# Nanobody substitutions against a DUF4286 family protein

The target is a DUF4286 family protein from a Chitinophagaceae bacterium.

Target sequence: MIVYNITMQVSWAVHVAWRQWLADEYLPAILATGLFTHYQLVRVMEVDEEEGATYAMQLYSSDIQTFREFRNSHLPGLQNIERNLWGDNVFSFNSLMEVIN

Starting nanobody, numbered sequentially along the chain: EVQLVESGGGLVQPGGSLRLSCTTSTSLSNIILVGWYRQAPGKQRELVASITSSGSTFYADSMKGRFTISRDNARNTVFLEMNNLTTEDTAVYYCNAFVRVSESQGQAYWGQGTQVTVSS

In silico complex, binder last:
């Protein structure tokens, strides 16, 4: 089981609109690829929130090959959409992890 | 546990039309996304179309103009209208739903599939 974690630092200026967009557009577009089995959205606690809030979206893929299909075929387009809409108001970084029992 | 039941598959001639239905055991208001995927023998499963709870739709490029996804919230049912079918559309068609299991989590569920065969 693979976890693709996307951490997003979202300025207060766009926070409300970004939350709506994430729920209504971005997450559905990711899930529509059919390459993930589960997701979890969390807010990162005990961090500096002067400029905004920090969220993590955890996407679960059954294996590394399924994730590589997402990365190679879908991720660049999704990242372009995010960048074009939000610019410097949203900063994202990611990590690829394996579930350990 | 969410169950998805596909129906409406069968044998159809080239140029014909077919309507697939996916009925869910939970309210569509609990569902983030319902989609149709297909798998032909020896090929990978591919997206056909999907629809969100707000009514936004996604189509694979090759399906645009021939296929239409729609939903009936009162019957917990999502439909795929397929027109101008060719032998290349022969596949098992699967319904997939991403269901909200809490305010912050969702999980995918798959149906068992329905066979669509386009042949003379």
């Amino acid at each position: 089981m693979i976890v693709y974690n996307i951490t997003m630092q979202v300025s207060w200026a766009v926070h409300v609109a970004w939350r709506q967009w994430l729920a209504d557009e971005y997450l559905p577009a990711i899930l529509a690829t059919g390459l993930f089995t589960h997701y979890q959205l969390v807010r990162v606690m005990e961090v500096d929130e002067e400029e905004g809030a920090t969220y993590a979206m955890q996407l679960y893929s059954s294996d590394i090959q399924t994730f590589r299909e997402f990365r190679n075929s879908h991720l660049p387009g999704l990242q372009n959409i995010e960048r074009n809409l939000w610019g410097d108001n949203v900063f994202s970084f990611n990590s690829l992890m394996e579930v350990i029992n | 546990e969410v169950q998805l039941v596909e129906s409406g598959g069968g044998l159809v001639q080239p140029g014909g039309s077919l309507r697939l239905s996916c009925t869910t055991s939970t309210s569509l208001s609990n569902i983030i996304l319902v989609g149709w995927y297909r798998q032909a023998p020896g090929k990978q499963r591919e997206l056909v179309a999907s629809i969100t709870s707000s009514g936004s739709t996604f189509y694979a490029d090759s399906m645009k103009g021939r296929f239409t996804i729609s939903r009936d919230n009162a019957r917990n049912t999502v439909f795929l209208e397929m027109n101008n079918l060719t032998t290349e559309d022969t596949a098992v068609y699967y319904c997939n739903a991403f269901v909200r299991v809490s305010e912050s989590q969702g999980q995918a569920y798959w149906g068992q599939g329905t066979q669509v065969t386009v042949s003379s």

All structures and binding outcomes here are computed predictions, not measurements.

## CDR2 at the helix and CDR3 at the strand

The first candidate carries F58I in CDR2 and is predicted to bind better than the starting nanobody. The phenylalanine rests on P28, A29 and A32 of a target helix, whereas isoleucine only grazes A29 and A32. Meanwhile, the binder's framework gains packing, with Y37 against target A32 and W110 against target G34. The smaller side chain may let the framework settle closer. F58I is carried forward.

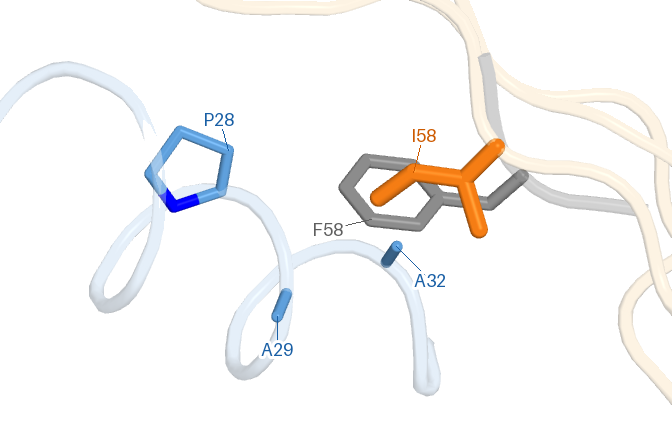
F58I beside target P28, A29 and A32, with the old side chain in gray, the new one in orange and target residues in blue. Here and below, any dashes link polar atoms that lie close in one sampled model; only those that persist from model to model count as bonds in the text.

With G106Q in CDR3, predicted affinity falls sharply from that of the best design so far. The glycine makes a backbone-to-backbone hydrogen bond with Y39 on a target strand. Glutamine keeps it and adds packing and further hydrogen bonding to Y39, but binder I32 loses that tyrosine, and binder L33 and F98 lose target A32 and F36, respectively. Despite new contacts elsewhere, the added side chain seems to disturb the fit. Glycine stays.

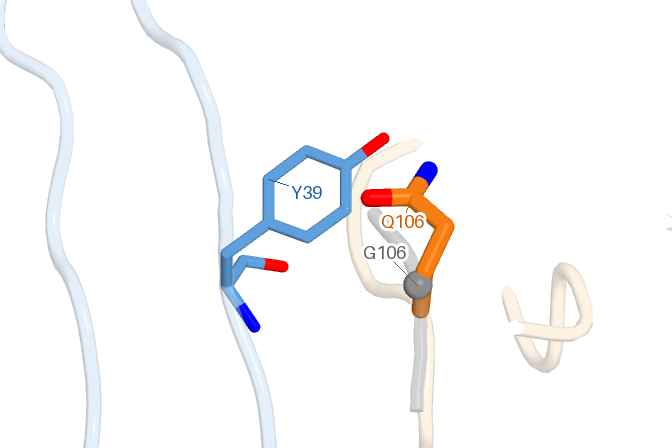
G106Q next to target Y39.

## CDR1 and the neighboring loops

The combination I32T+L33I+S104K+G106R ranks far worse and is dropped. Beforehand, binder I32 packs against target Y39 and binder L33 against target L31 and A32, while S104 and G106 in CDR3 pair with the backbone of target L41 and Y39. The candidate has no reliable modelled placement, so its contacts are unknown and no single substitution can be blamed.

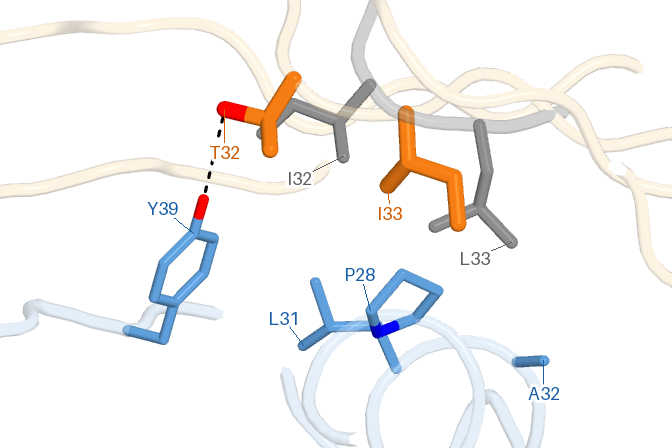
L33I and I32T near target P28, L31, A32 and Y39.

V34I, in CDR1, is predicted to be advantageous. Neither valine nor isoleucine makes lasting contact with the target here, and binder W110 actually loses its packing on target G34. The contacts do not explain the gain, though the extra carbon might improve packing within the nanobody. The best design so far now carries F58I+V34I.

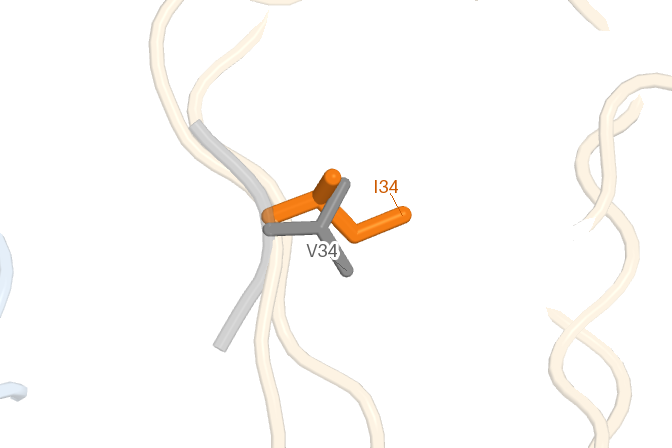
V34I, with no target residue close enough to be drawn.

The CDR3 substitution Q105I ranks worse than that design. In the current model, the glutamine lies against target Q40 and hydrogen-bonds to target H38. Isoleucine preserves the packing but has no polar group for the bond, which suggests that an amide suits these polar neighbors better. Glutamine is retained.

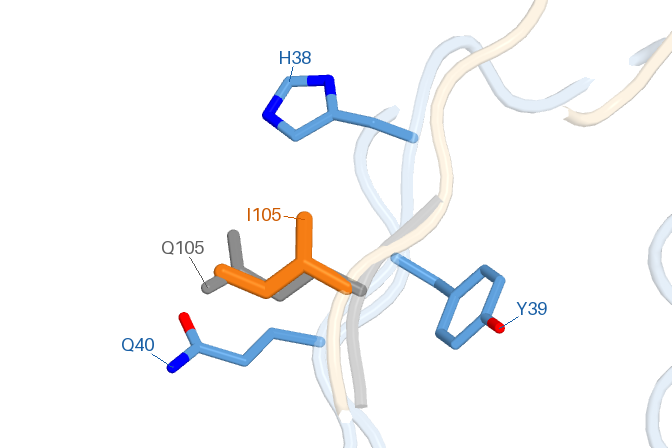
Q105I alongside target H38, Y39 and Q40.

Shortening a CDR1 side chain with I32V leaves predicted affinity about the same. Valine still reaches target Y39, so either branched hydrophobic residue appears adequate. Binder L33 gains target P28 and binder Q107 gains packing on target H38, while binder Q105 loses its hydrogen bond to that histidine. Losing this bond is therefore not always costly. The best design so far is unchanged.

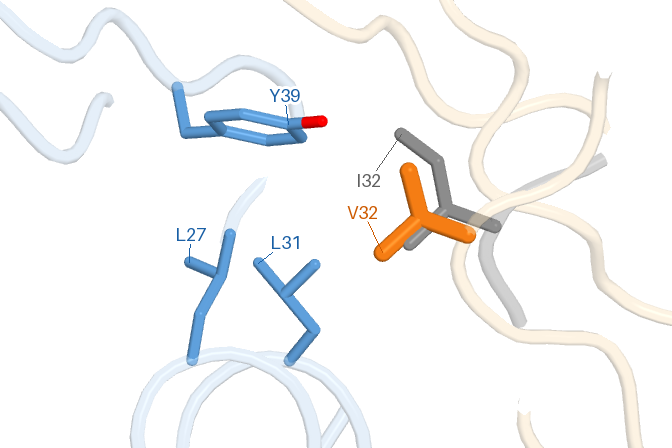
I32V near target L27, L31 and Y39.

L33F+S50Y+T52S+A108R, spread over all three CDRs, is predicted to be severely damaging. The original L33, S50 and T52 face the target helix, with S50 just brushing A32, and binder A108 both packs on target T37 and bonds to its backbone. Three of the replacements are bulkier, so crowding is plausible, but the candidate yields no trustworthy complex in which to check. It is set aside.

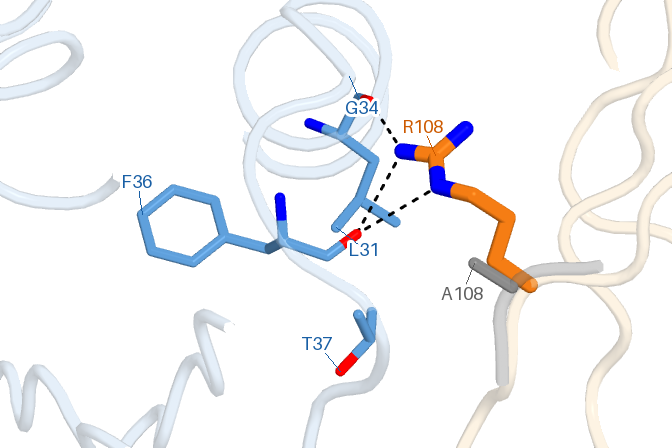
A108R beside target L31, G34, F36 and T37.

## CDR3 along the target strand

Predicted binding is also far worse for S50A+T52E+F98R+G106R. Binder F98 had spread its ring across target L31, F36, T37, H38 and Y39, and binder T52 had rested on target P28. The candidate puts charges at both sites and beside target Y39, where they could be costly to bury. Its binding position is too uncertain to test that idea, and none of the substitutions is kept.

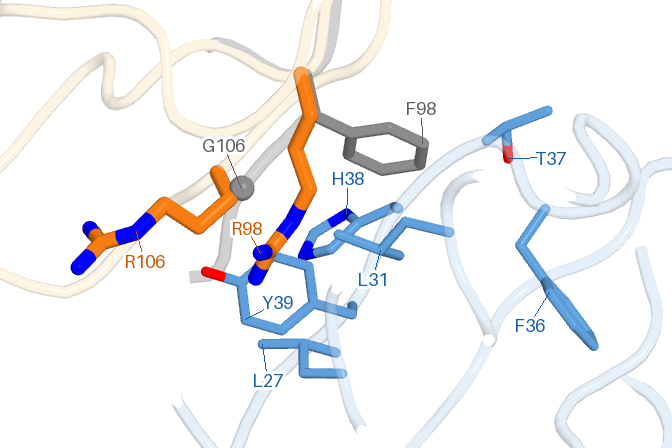
F98R and G106R near target L31, F36, T37, H38 and Y39, with the candidate laid onto the earlier design's pose.

On its own, G106R ranks far worse than the best design so far. Arginine keeps the backbone bond to target Y39 and packs against that residue. However, binder I32 loses Y39, and the hydrogen bonds from binder S104 to target L41 and from binder Q105 to target H38 disappear. This substitution alone could account for the poor showing of both combinations containing it, although their other changes may also do harm.

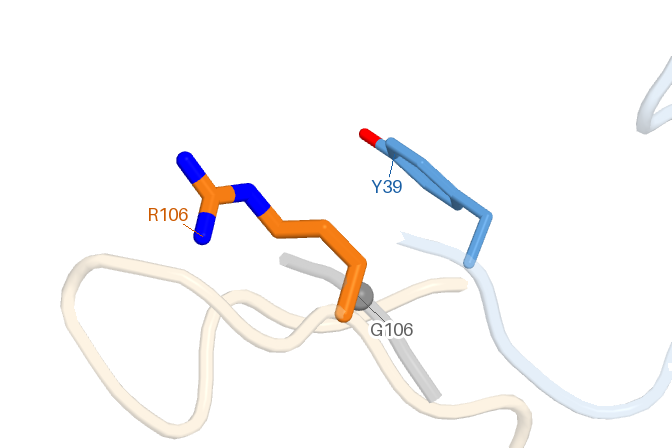
G106R against target Y39.

The shorter, uncharged side chain of G106N is likewise predicted to be very damaging. Asparagine retains the backbone bond and adds packing and hydrogen bonding to target Y39, yet binder I32 again loses the tyrosine and binder Q105 loses its bond to target H38. Glutamine, arginine and asparagine all take up contact with Y39 as I32 gives it up, suggesting that glycine's value lies in leaving room. G106 remains.

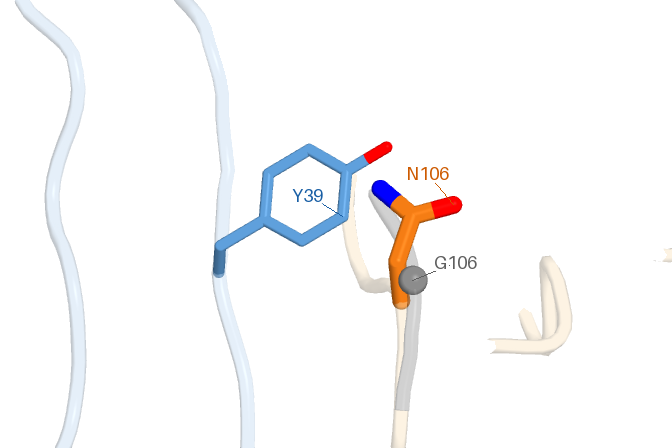
G106N beside target Y39.

F98E makes predicted affinity fall steeply. Of the target patch covered by the phenylalanine, running from L31 to F36 through Y39, glutamate touches only L31. A new hydrogen bond between binder Q105 and target Q40 does not compensate. A likely cost, beyond the lost packing, is placing a negative charge against a largely nonpolar surface. The candidate is discarded.

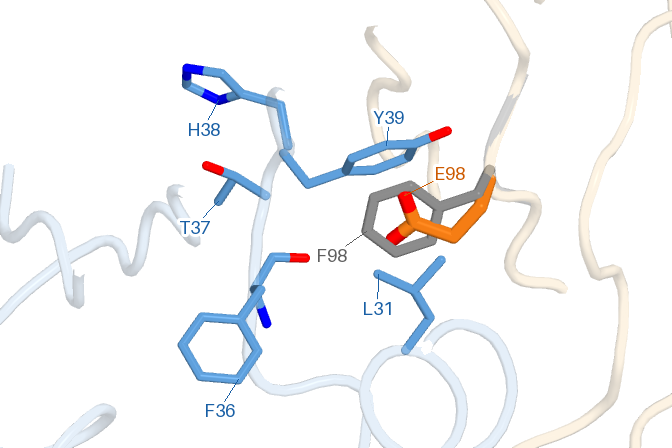
F98E facing target L31, F36, T37, H38 and Y39.

The candidate S50N+F98L+G106V+Q107G ranks far worse and is not pursued. It alters the binder serine near target A32, shrinks the side chain over target L31, and removes the glutamine that skims target T37 and H38. It also puts a branched side chain at 106, which fits the pattern of harm there. With no dependable model of the complex, that explanation remains a guess.

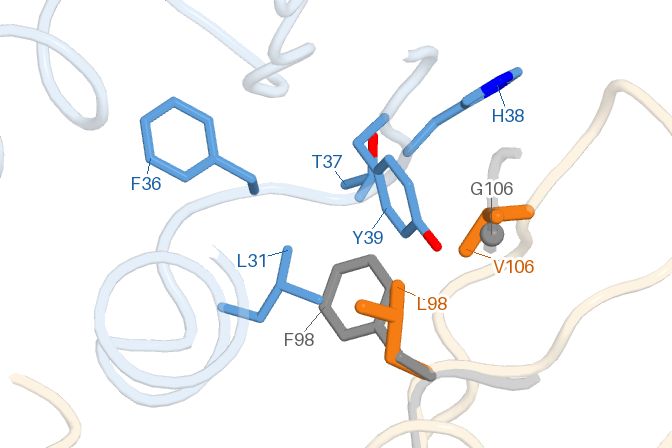
F98L and G106V near target L31, F36, T37, H38 and Y39, with the candidate laid onto the earlier design's pose.

## The helix face and the adjoining strand

Back in CDR2, I58S is predicted to bind worse. In the best design so far, the isoleucine packs on target P28, whereas serine makes no consistent target contact. Binder Q105 also loses its bond to target H38 as binder Q107 gains packing there. Since isoleucine outranks both phenylalanine and serine, a medium-sized hydrophobic side chain seems to suit this part of the helix, and I58 stays.

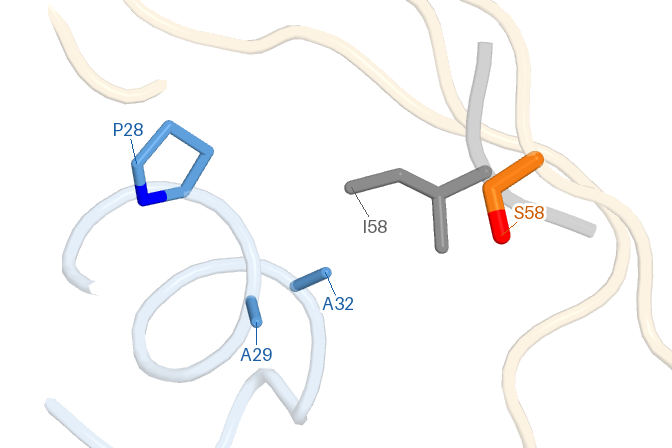
I58S opposite target P28, A29 and A32.

A large fall in predicted affinity follows S50E, also in CDR2. Serine and glutamate each make only glancing contact with target A32, but binder Y37 loses its hydrogen bond to the A32 backbone and its packing on A32 and G34. New contacts from binder I32 and Q105 do not make up for this. The longer, charged side chain probably disrupts the seating of the framework tyrosine, so serine is kept.

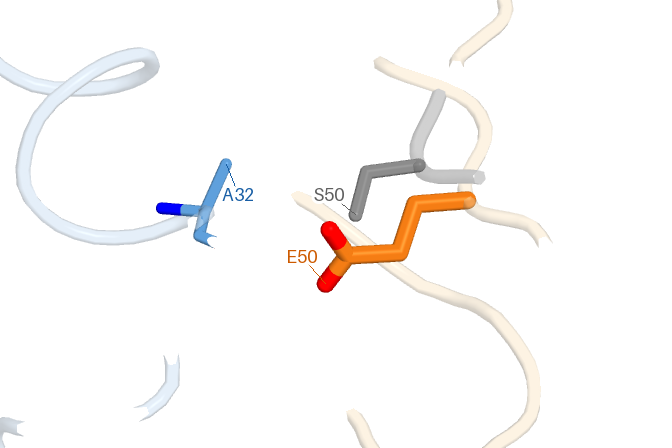
S50E close to target A32.

I58S+F98S+Q105P+G106A ranks far worse and is rejected. It removes hydrophobic side chains that met target P28 and the patch around target L31, along with the amide that bonded to target H38. Proline and alanine also restrict the stretch of CDR3 that pairs with the target strand. No convincing placement emerges, so these possible costs cannot be separated.

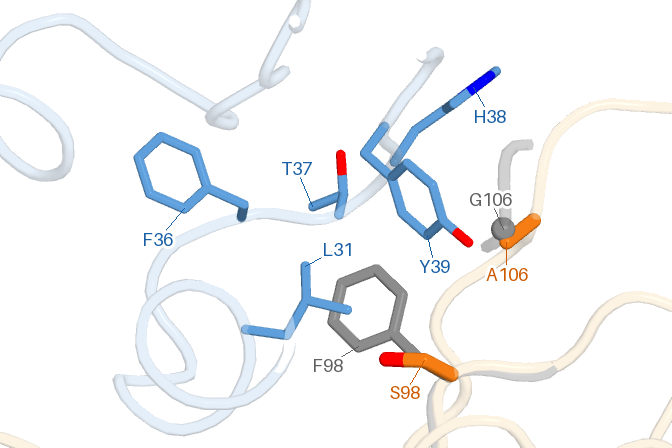
F98S and G106A near target L31, F36, T37, H38 and Y39, with the candidate laid onto the earlier design's pose.

## The surface around target P28 and L31

F98M is predicted to be tolerated, ranking about level with the best design so far. Methionine keeps target L31 and Y39 but gives up the ring's contacts with F36, T37 and H38. The broad aromatic footprint thus appears dispensable, at least with a flexible, uncharged replacement. Without a gain, the substitution is not adopted.

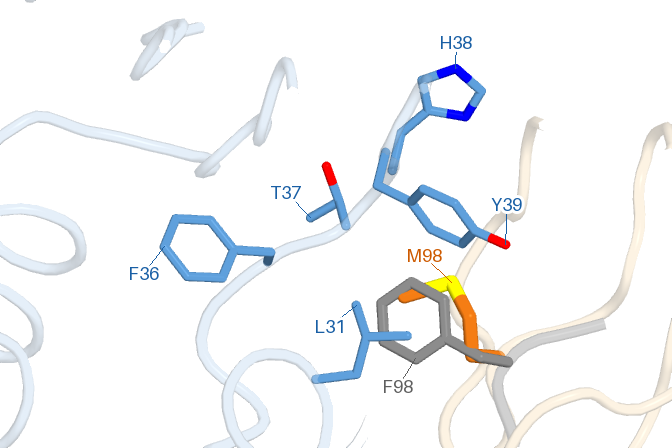
F98M among target L31, F36, T37, H38 and Y39.

Predicted affinity barely moves with T52I in CDR2. Threonine and isoleucine both pack on target P28, and no other contact changes. Their shared branched shape may be all that this contact uses, with the hydroxyl contributing little. Threonine stays in place.

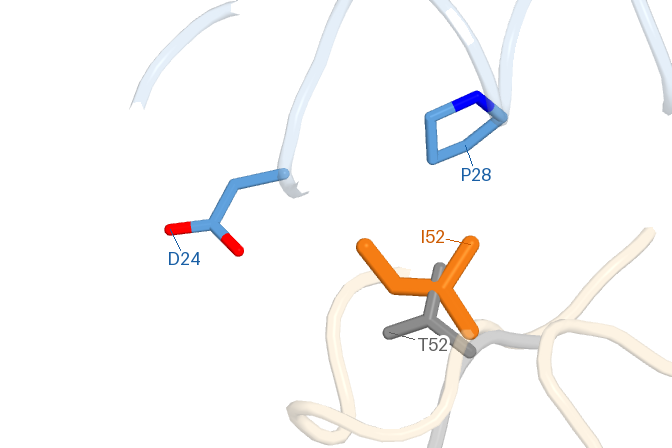
T52I near target D24 and P28.

I32V+L33V+F98N+Q107Y is predicted to bind better and becomes the best design so far. In CDR1, V32 keeps target Y39 and adds P28 and L31, while V33 keeps target L31 and A32 and adds P28. In CDR3, N98 touches only target L31, and Y107 packs on target H38, which the glutamine merely skimmed. Smaller side chains may let CDR1 sit closer to the helix, but the gain belongs to the set, since I32V alone was neutral and the others were not tried singly. Notably, N98 has the same narrow footprint as E98, hinting that charge contributed to the glutamate's penalty, although the surrounding residues differ.

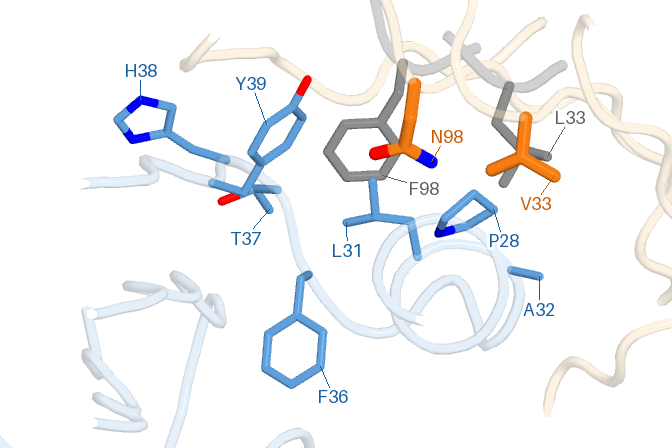
F98N and L33V near target P28, L31, A32, F36, T37, H38 and Y39.

## What this target wants from a binder

The best design overall carries I32V+L33V+V34I+I58 in CDR1 and CDR2, the last from F58I, together with F98N+Q107Y in CDR3. It is predicted to bind far better than the starting nanobody, and its interface is modelled with confidence.

Final sequence: EVQLVESGGGLVQPGGSLRLSCTTSTSLSNIVVIGWYRQAPGKQRELVASITSSGSTIYADSMKGRFTISRDNARNTVFLEMNNLTTEDTAVYYCNANVRVSESQGYAYWGQGTQVTVSS

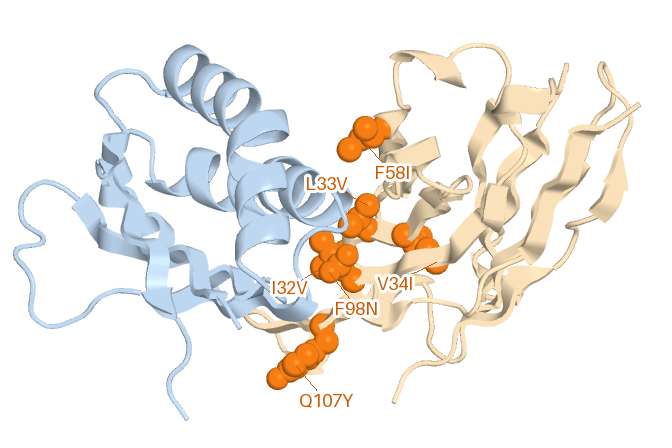
The whole final complex, with the target in pale blue, the binder in pale orange and side chains that differ from the start as orange spheres.

At the target helix, the predictions favor compact, mostly hydrophobic side chains around P28, L31 and A32. Valine or isoleucine serves at binder position 32, threonine or isoleucine at 52, and isoleucine does best of those tried at 58. Valine at 33 works as part of the final combination. Binder Y37 bonds to the backbone of target A32 and, with binder W110, covers target G34, an arrangement compatible with a small serine at 50. Isoleucine at binder position 34 is also favored, without steady target contact.

At the target strand, the predictions favor backbone pairing of binder S104, G106 and A108 with target L41, Y39 and T37, respectively. Glycine is the clear preference at 106, and glutamine at 105 suits target H38 and Q40. Position 98 accepts uncharged residues: phenylalanine, methionine or, in the final combination, asparagine. That combination also places a tyrosine at 107 against target H38.

The predictions argue against glutamate at binder positions 50 and 98, serine at 58, isoleucine at 105, and added bulk at 106, even when the new side chain makes contacts of its own.